# Side-chain swaps in a minibinder against a Streptomyces SH3b domain-containing protein

Target, an SH3b domain-containing protein from Streptomyces: MLRTIKAAGVAAAAALALTGFAAAPASAAALHTGGYLDCDLYSVDAWGSGYTPGQTIVVHHLGDFTPAQDTLVVEADGTWYVDDRPFSGWAYTVEVRDTQGNVLDSQWIHQCGIW

Starting minibinder, 76 residues: MDQLEFLLWLMDEAHDLKEKYDGDYALTKAAINEIIEERGKEEGFSPEEIAEIRAKMNAAMDKAYAHYLEQLNAQR

Backbone model:
Amino acid sequence: MLRTIKAAGVAAAAALALTGFAAAPASAAALHTGGYLDCDLYSVDAWGSGYTPGQTIVVHHLGDFTPAQDTLVVEADGTWYVDDRPFSGWAYTVEVRDTQGNVLDSQWIHQCGIW
Amino acid sequence: MDQLEFLLWLMDEAHDLKEKYDGDYALTKAAINEIIEERGKEEGFSPEEIAEIRAKMNAAMDKAYAHYLEQLNAQR
């Protein structure tokens, strides 16, 4: 079944018995994104739930010095997880993107207690 | 030591200096900047590399302090 979001004037496009660009109702499932910053080991964990199973995502570990990223596929239960990822800095934000670069979710995690 | 390793080492030094100066941001930042200059030369970094290291370290320290002030105000 094909659903399209665009294309005014393609009402028949889908003989496609589908309306081509109906606004989707808000999904009941919210994305949840979390993480952990280990201030002693300069490493991070990150995880999520409510994501689309089988979606390829790019998890950006946003830090102060050298950002890193992990590309992975969301599990069948809508979750994903990475651990012991290298990190450089005091402040950690997790930004999850799709393969087109759209931000799916972003979460400020923690800052090591330098101050 | 490469630039990233030096920045990580400076993070550890900043924690020690913060304790030494009882959390005084200006004194801690000034001390870190002195260390960047002196130790950066010892490690063989060029003046341009030292300037880049200093800019990155100062930006990280300023961001950390700003977040601390935001947390402090939220607790009041």
């Amino acid at each position: 079944m094909l659903r399209t979001i665009k294309a005014a004037g393609v009402a028949a496009a889908a003989a496609l018995a589908l309306t081509g660009f109906a606004a989707a109702p808000a999904s009941a499932a919210a994305l949840h994104t979390g993480g952990y910053l280990d201030c002693d080991l300069y490493s991070v964990d990150a995880w999520g739930s409510g994501y689309t199973p089988g979606q390829t995502i790019v998890v950006h570990h946003l830090g102060d010095f050298t950002p890193a990223q992990d590309t992975l596929v969301v599990e069948a239960d809508g979750t994903w997880y990475v651990d012991d990822r290298p990190f450089s800095g005091w402040a950690y934000t997790v930004e999850v993107r799709d393969t087109q670069g759209n931000v799916l979710d972003s979460q400020w995690i923690h800052q090591c207690g330098i101050w | 030591m490469d630039q990233l390793e030096f920045l990580l080492w400076l993070m550890d030094e900043a924690h020690d200096l913060k304790e030494k100066y009882d959390g005084d941001y200006a004194l801690t930042k000034a001390a870190i900047n002195e260390i960047i200059e002196e130790r950066g030369k010892e490690e063989g970094f060029s003046p341009e590399e030292i300037a880049e290291i200093r800019a990155k370290m100062n930006a990280a320290m300023d961001k950390a302090y700003a977040h601390y002030l935001e947390q402090l105000n939220a607790q009041r």

The site consists mostly of target loops, which present the aromatic residues Phe65, Trp90 and Trp115 along with Ile114 and acidic Asp64. Target strands contribute Tyr42 and Gln111. The binder meets this surface mainly through helices 1 and 3, while helix 2 reaches target Trp115.

None of these binders has been made or assayed; all structures and binding effects are predictions. Each mutant is built on and compared with the incumbent, the best design so far, and swaps always refer to binder residues.

## Leu7Met + Tyr65Trp

Compared with the starting design, Leu7Met + Tyr65Trp produces looser predicted binding. Binder position 7 still rests against target Phe65, and position 65 against target Trp115, so the contacts do not explain the loss.

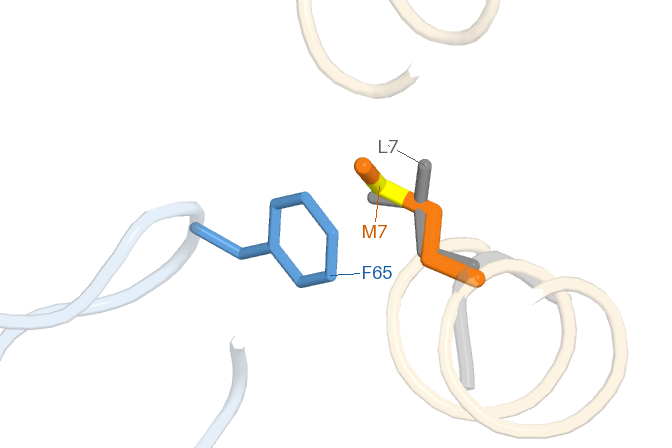
Leu7Met beside target Phe65, with the old side chain in gray, the new one in orange and the target in blue. Only one of the repeated predictions is pictured each time, with dashes for its possible hydrogen bonds; the text goes by what most predictions agree on, which may be fewer bonds.

## Met11Tyr + His15Tyr

The predicted outcome of Met11Tyr + His15Tyr is a loss of binding strength. On binder helix 1, Met11 nestles among target Tyr42, Phe65, Gly89 and Trp90, while His15 hydrogen-bonds to that tryptophan. The mutant cannot be placed reliably, but a rigid ring may fit poorly where flexible methionine sits.

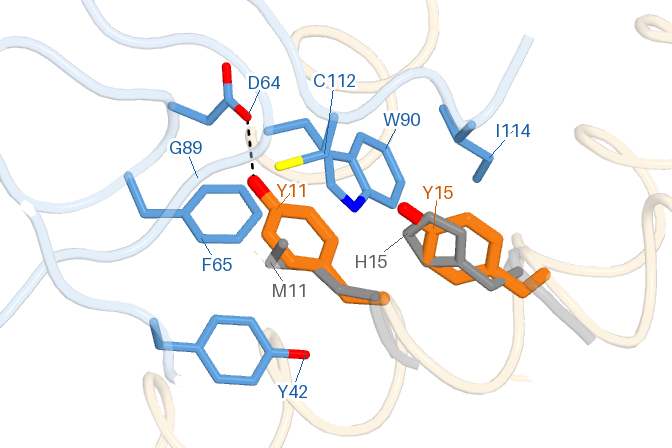
Met11Tyr + His15Tyr among target Tyr42, Phe65, Trp90 and Ile114.

## Thr28Lys + Ala60Phe

Weaker binding is computed for Thr28Lys + Ala60Phe. Binder Thr28 touches target Trp115, and binder Ala60, on helix 3, lies against target Asp64, Phe65 and Trp90. Both swaps add bulk, so crowding is plausible, although the mutant's position on the target is uncertain.

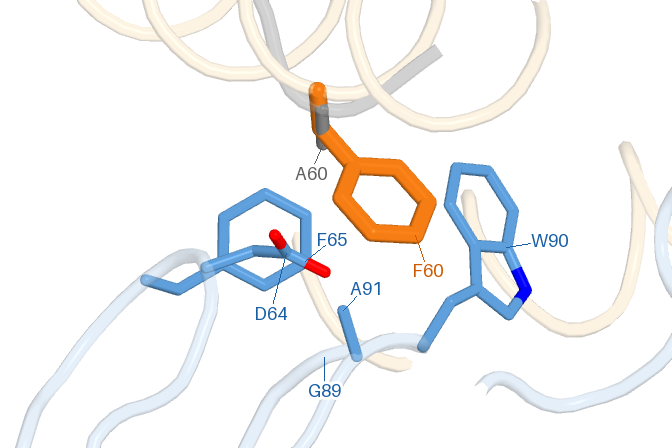
Ala60Phe, laid onto the earlier design's pose, near target Asp64, Phe65 and Trp90.

## Ala60Leu + Lys63Tyr

Following Ala60Leu + Lys63Tyr, modelled binding is reduced. Leucine enlarges position 60, and neutral tyrosine cannot form the salt bridge that binder Lys63 makes with target Asp64. No dependable bound structure emerges, and either swap could be responsible.

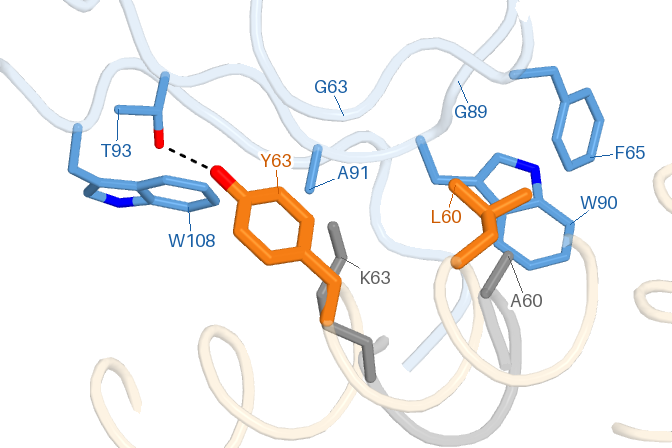
Ala60Leu + Lys63Tyr with target Phe65, Trp90, Ala91 and Trp108.

## Leu4Ile + Ala60Arg

Relative to the incumbent, Leu4Ile + Ala60Arg gives far looser predicted binding. Binder Leu4 contacts target Thr66, and isoleucine is a conservative replacement. The likelier cause is a long, charged arginine forced against target Phe65 and Trp90, even with Asp64 nearby, though the mutant's contacts cannot be assigned.

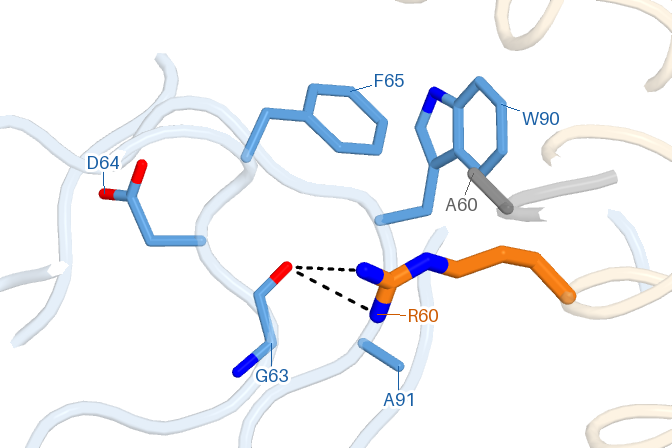
Ala60Arg beside target Asp64, Phe65 and Trp90.

## Met11Trp + Tyr65Thr

For engagement of the target, the expected outcome of Met11Trp + Tyr65Thr is a large loss. Tryptophan may overfill the space that binder Met11 occupies, while threonine removes a ring lying against target Trp115. Both explanations are tentative, since the model settles on no trustworthy arrangement.

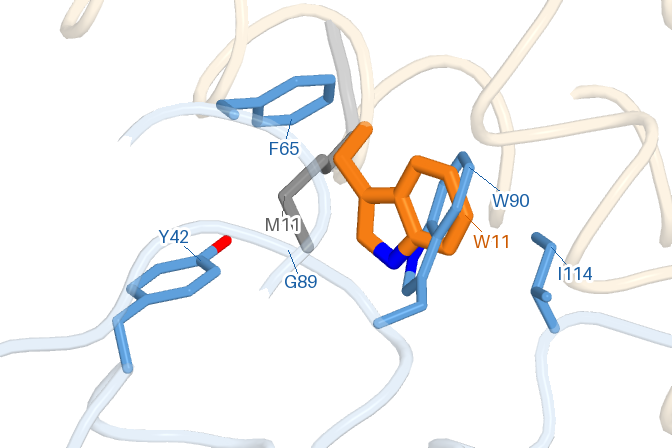
Met11Trp, laid onto the earlier design's pose, among target Tyr42, Phe65 and Trp90.

## Lys18Trp

Lys18Trp is computed to leave binding essentially unaltered. The new ring on helix 1 keeps the lysine's contact with target Ile114 and Trp115 but loses its hydrogen bond to the Ile114 backbone, which binder His15 takes up. Elsewhere, binder His15 gains contact with target Trp115 as Tyr25 and Thr28 lose theirs, and binder Ala64 loses its backbone hydrogen bond to target Gln111. Gains and losses may cancel, and the swap is not kept.

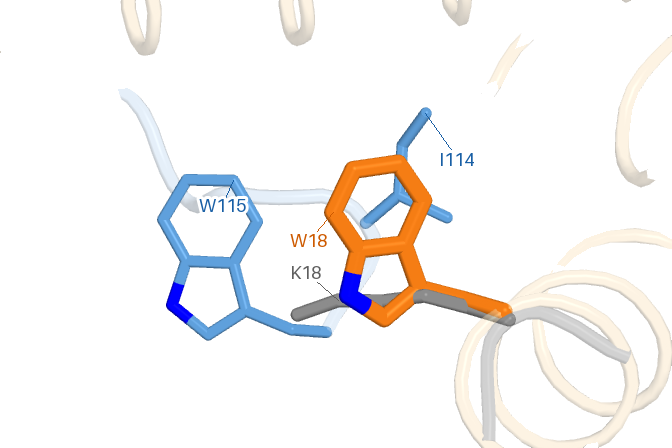
Lys18Trp beside target Ile114 and Trp115, with the old binder laid onto the new pose.

## Met57Phe

After Met57Phe, predicted binding is about the same. On helix 3, the methionine touches target Trp90, and the phenylalanine reaches target Phe65 as well. The added aromatic contact brings no evident advantage, so methionine stays.

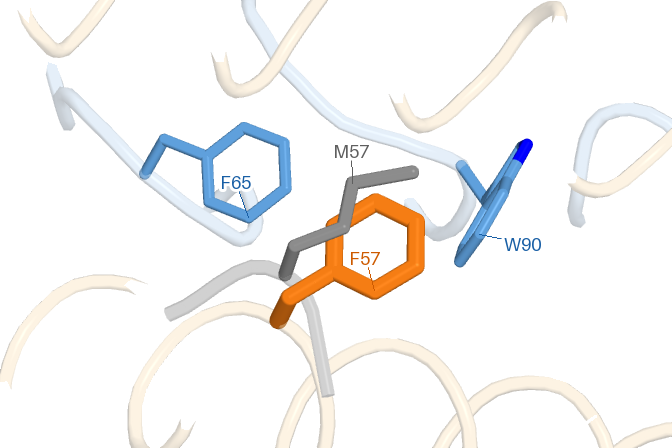
Met57Phe with target Phe65 and Trp90.

## Tyr25Phe

Tyr25Phe produces modelled binding roughly equivalent to the incumbent's. Either ring on helix 2 leans on target Trp115, suggesting that the hydroxyl contributes little. The swap is not carried forward.

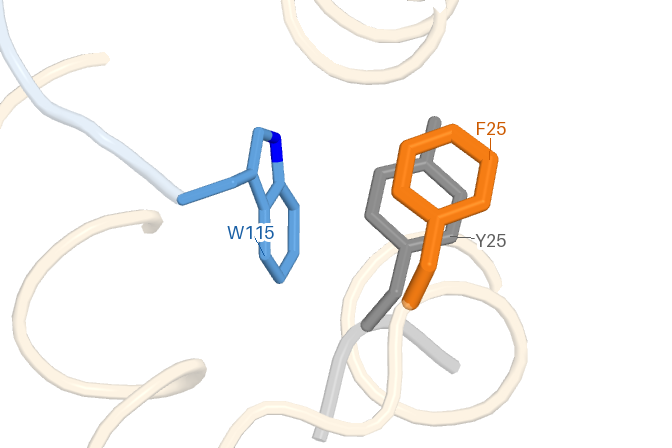
Tyr25Phe next to target Trp115.

## Leu7Gln + Lys18Glu

The computed outcome of Leu7Gln + Lys18Glu is a loss of affinity. Binder Gln7 still meets target Phe65, and Glu18 hydrogen-bonds to the target backbone at Ile114 and Trp115. However, binder His15 loses its hydrogen bond to target Trp90 and its contact with Ile114. The cost of placing polar groups against hydrophobic side chains may outweigh the new bonding.

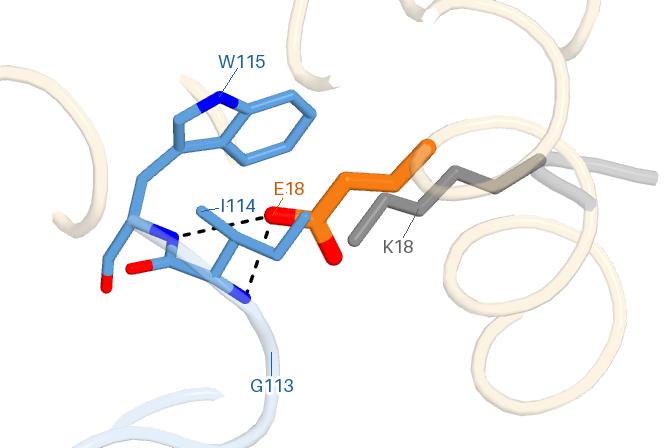
Lys18Glu alongside target Gly113, Ile114 and Trp115.

## Tyr68Phe

Essentially unchanged binding is computed for Tyr68Phe. This helix 3 ring contacts target Trp115 with or without its hydroxyl, and the starting design remains the incumbent.

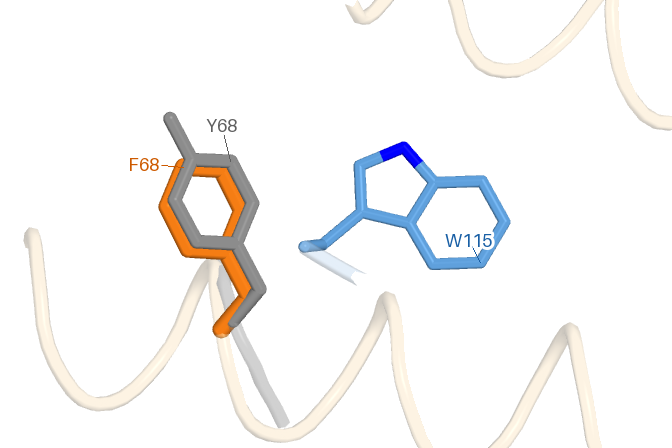
Tyr68Phe next to target Trp115.

## Ala14Val + His15Glu

Following Ala14Val + His15Glu, predicted binding is enhanced. Valine offers target Trp90 more nonpolar surface than alanine does. Glutamate hydrogen-bonds to target Tyr42 in place of the histidine's bond to Trp90 and stays against Ile114, while binder Ala64 loses its backbone bond to target Gln111. Snugger packing, a good acceptor for the tyrosine hydroxyl, or both may explain the gain. This mutant becomes the incumbent.

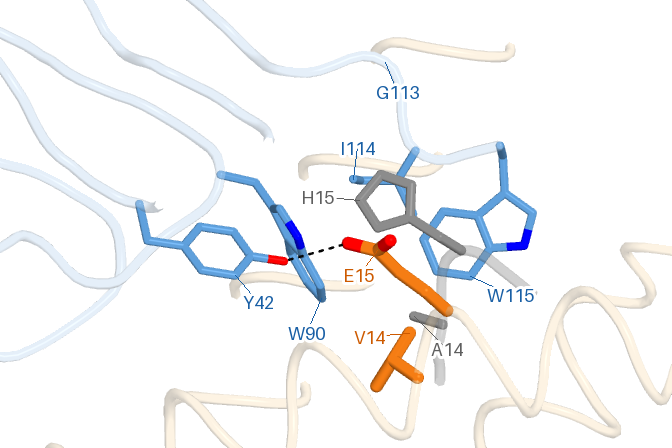
Ala14Val + His15Glu with target Tyr42, Trp90 and Ile114.

## Met57Tyr + Ala60Trp

Against the new incumbent, Met57Tyr + Ala60Trp yields much looser predicted binding. Both original residues lie against target Phe65 and Trp90 in the incumbent, whereas the mutant has no reliable placement. Because position 57 tolerates phenylalanine, and every mutant enlarging Ala60 fares worse, the tryptophan is the stronger suspect.

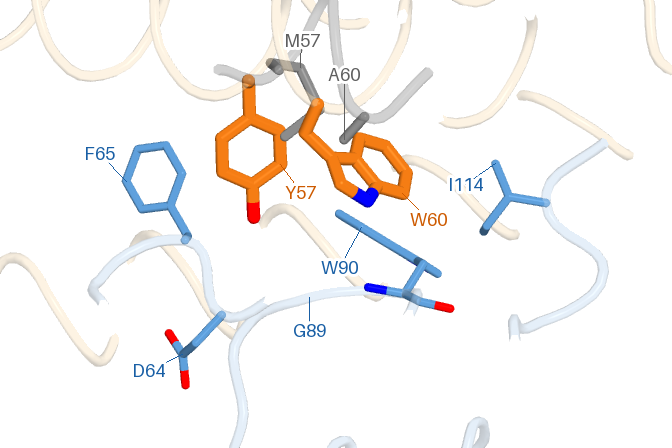
Met57Tyr + Ala60Trp near target Asp64, Phe65 and Trp90.

## Lys18Leu + Lys63Ile

The modelled outcome of Lys18Leu + Lys63Ile is poorer engagement of the target. Leucine touches target Ile114 and Trp115 without the lysine's hydrogen bond to the backbone, and binder Glu15 gains a bond to target Trp90. Isoleucine only grazes target Ala91, and the salt bridge to target Asp64 disappears, a plausible source of the decline.

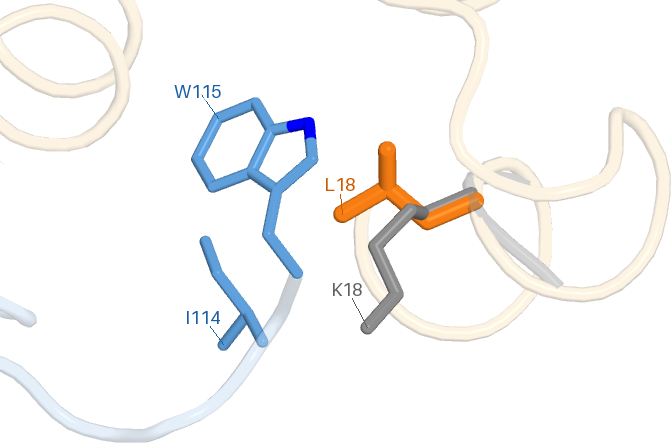
Lys18Leu beside target Ile114 and Trp115, with the old binder laid onto the new pose.

## Met57Phe + Tyr65His

For Met57Phe + Tyr65His, computed binding is about level with the incumbent's. Phenylalanine preserves contact with target Phe65 and Trp90, and histidine with target Trp115. Both positions appear to allow some variation, but neither swap is retained.

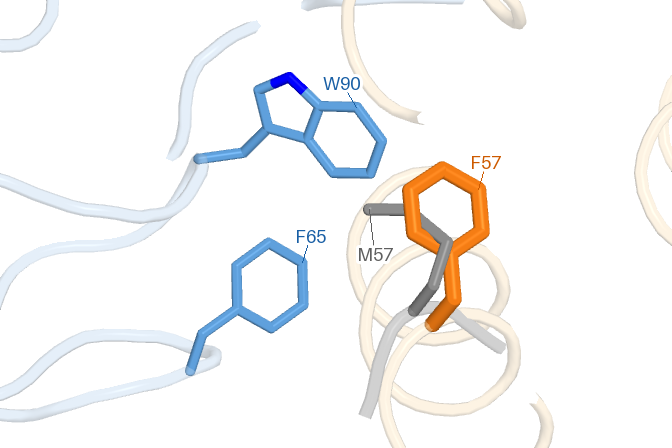
Met57Phe beside target Phe65 and Trp90.

## Tyr68Phe on the Ala14Val + His15Glu background

After Tyr68Phe on this background, expected binding is again essentially unaltered. The ring still meets target Trp115, consistent with a dispensable hydroxyl, and the incumbent stands.

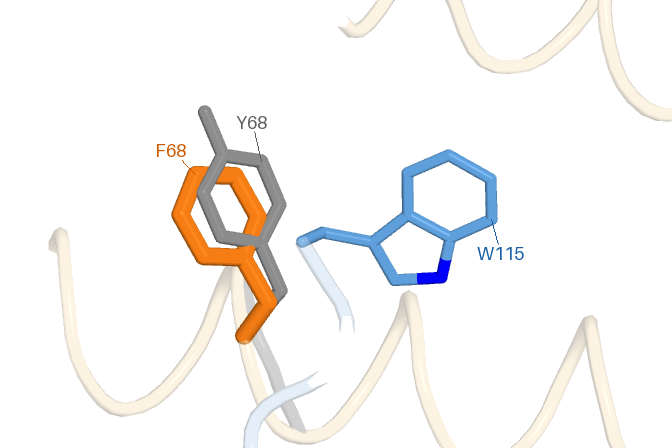
Tyr68Phe with target Trp115.

## Met11Lys + Asp12Leu

Met11Lys + Asp12Leu produces looser modelled binding than the incumbent. Lysine stays among target Tyr42, Phe65 and Trp90 and hydrogen-bonds to Tyr42, but loses the methionine's contact with Gly89. Binder Asp12 only brushes target Tyr42, and leucine finds no lasting partner. Partly burying a charge among aromatic rings may cost more than the hydrogen bond returns.

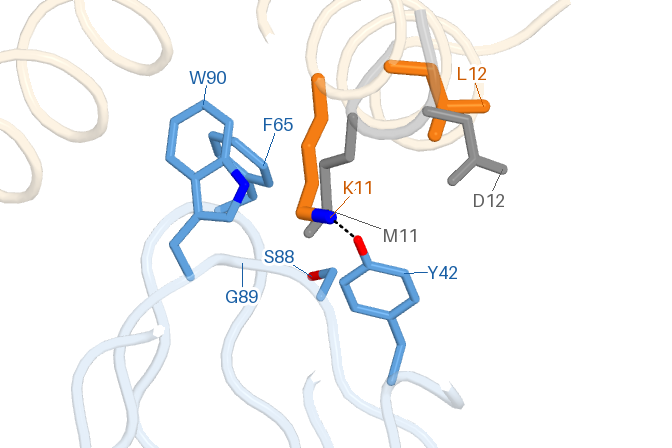
Met11Lys + Asp12Leu with target Tyr42, Phe65, Gly89 and Trp90.

## Lys18Val

The predicted outcome of Lys18Val is an improvement in binding. Valine keeps contact with target Trp115 and gives up the hydrogen bond to the Ile114 backbone, while binder Glu15 gains one to target Trp90. That new bond also appears in mutants that fare worse, so it is no guarantee of a gain. A compact nonpolar side chain may suit this spot better than long, charged lysine or bulky tryptophan. The swap is carried forward.

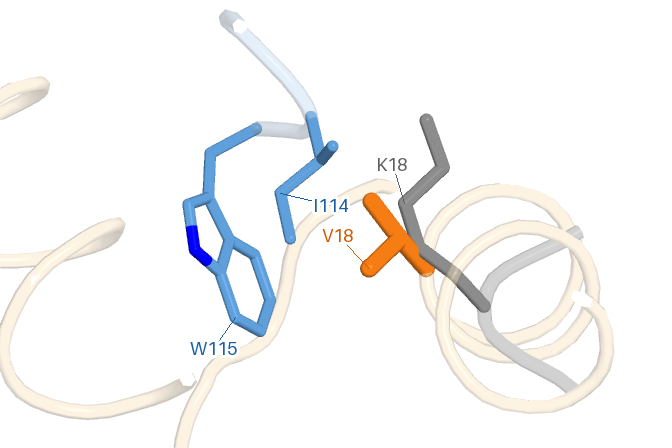
Lys18Val beside target Ile114 and Trp115.

## Tyr25Lys + Tyr68Phe

Tighter binding is computed for Tyr25Lys + Tyr68Phe. Both positions still touch target Trp115, which gains a backbone hydrogen bond with binder Met61. On helix 1, Leu8 now reaches target Tyr42, and Met11 reaches target Ser88. Lysine beside an indole ring could provide a cation–π attraction, and Tyr68Phe alone is neutral on earlier backgrounds. Tyr25Lys is never tried alone, however, so the gain belongs to the pair, and both swaps are kept.

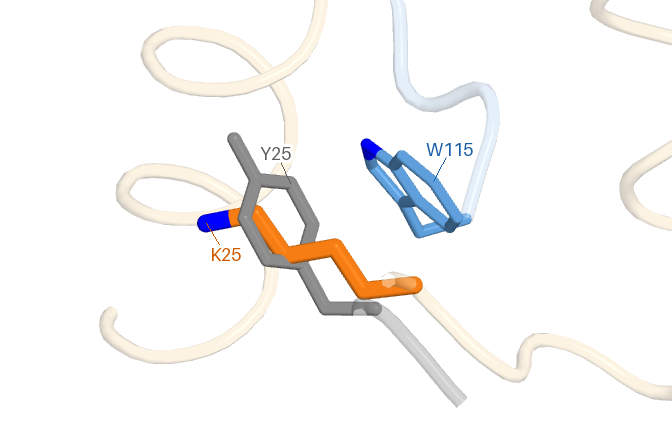
Tyr25Lys next to target Trp115.

## Ala14Val + His15Glu + Lys18Val + Tyr25Lys + Tyr68Phe

The best design combines these five swaps. It is predicted to bind far better than the starting design, and its interface is modelled with confidence.

Final sequence: MDQLEFLLWLMDEVEDLVEKYDGDKALTKAAINEIIEERGKEEGFSPEEIAEIRAKMNAAMDKAYAHFLEQLNAQR

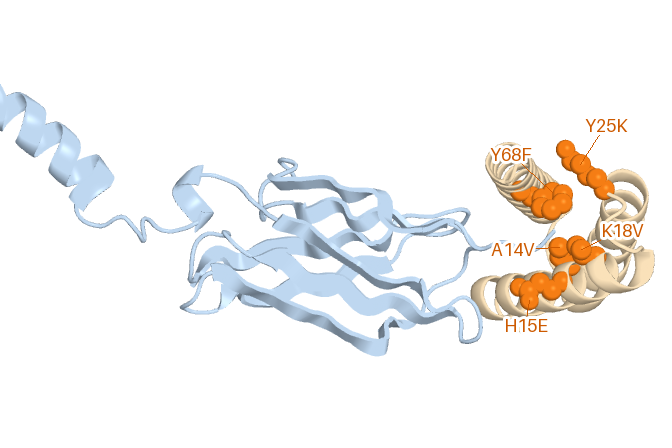
The whole final complex, with the target in pale blue, the binder in pale orange and the side chains that differ from the start as orange spheres.

## What the target wants from a binder

The predictions favor close, largely nonpolar packing around target Phe65 and Trp90, supplied by binder Leu7, flexible Met11, Val14, Met57 or a phenylalanine in its place, small Ala60 and Met61. Around target Trp115, they favor compact valine at binder position 18, lysine at 25 together with phenylalanine at 68, and a ring such as tyrosine or histidine at 65. The favored polar residues have specific partners: binder Glu15 hydrogen-bonds to target Tyr42 and Trp90, binder Asp12 bonds to target Tyr42, and binder Lys63 pairs with target Asp64.

The changes to avoid are enlarging binder Ala60, putting a ring or a charge at position 11, and replacing Leu7 or Lys63, although each warning rests on paired swaps. Added bulk or extra hydrogen bonds do not by themselves improve predicted binding, and the models appear to favor side chains sized to fit around the target's aromatic rings.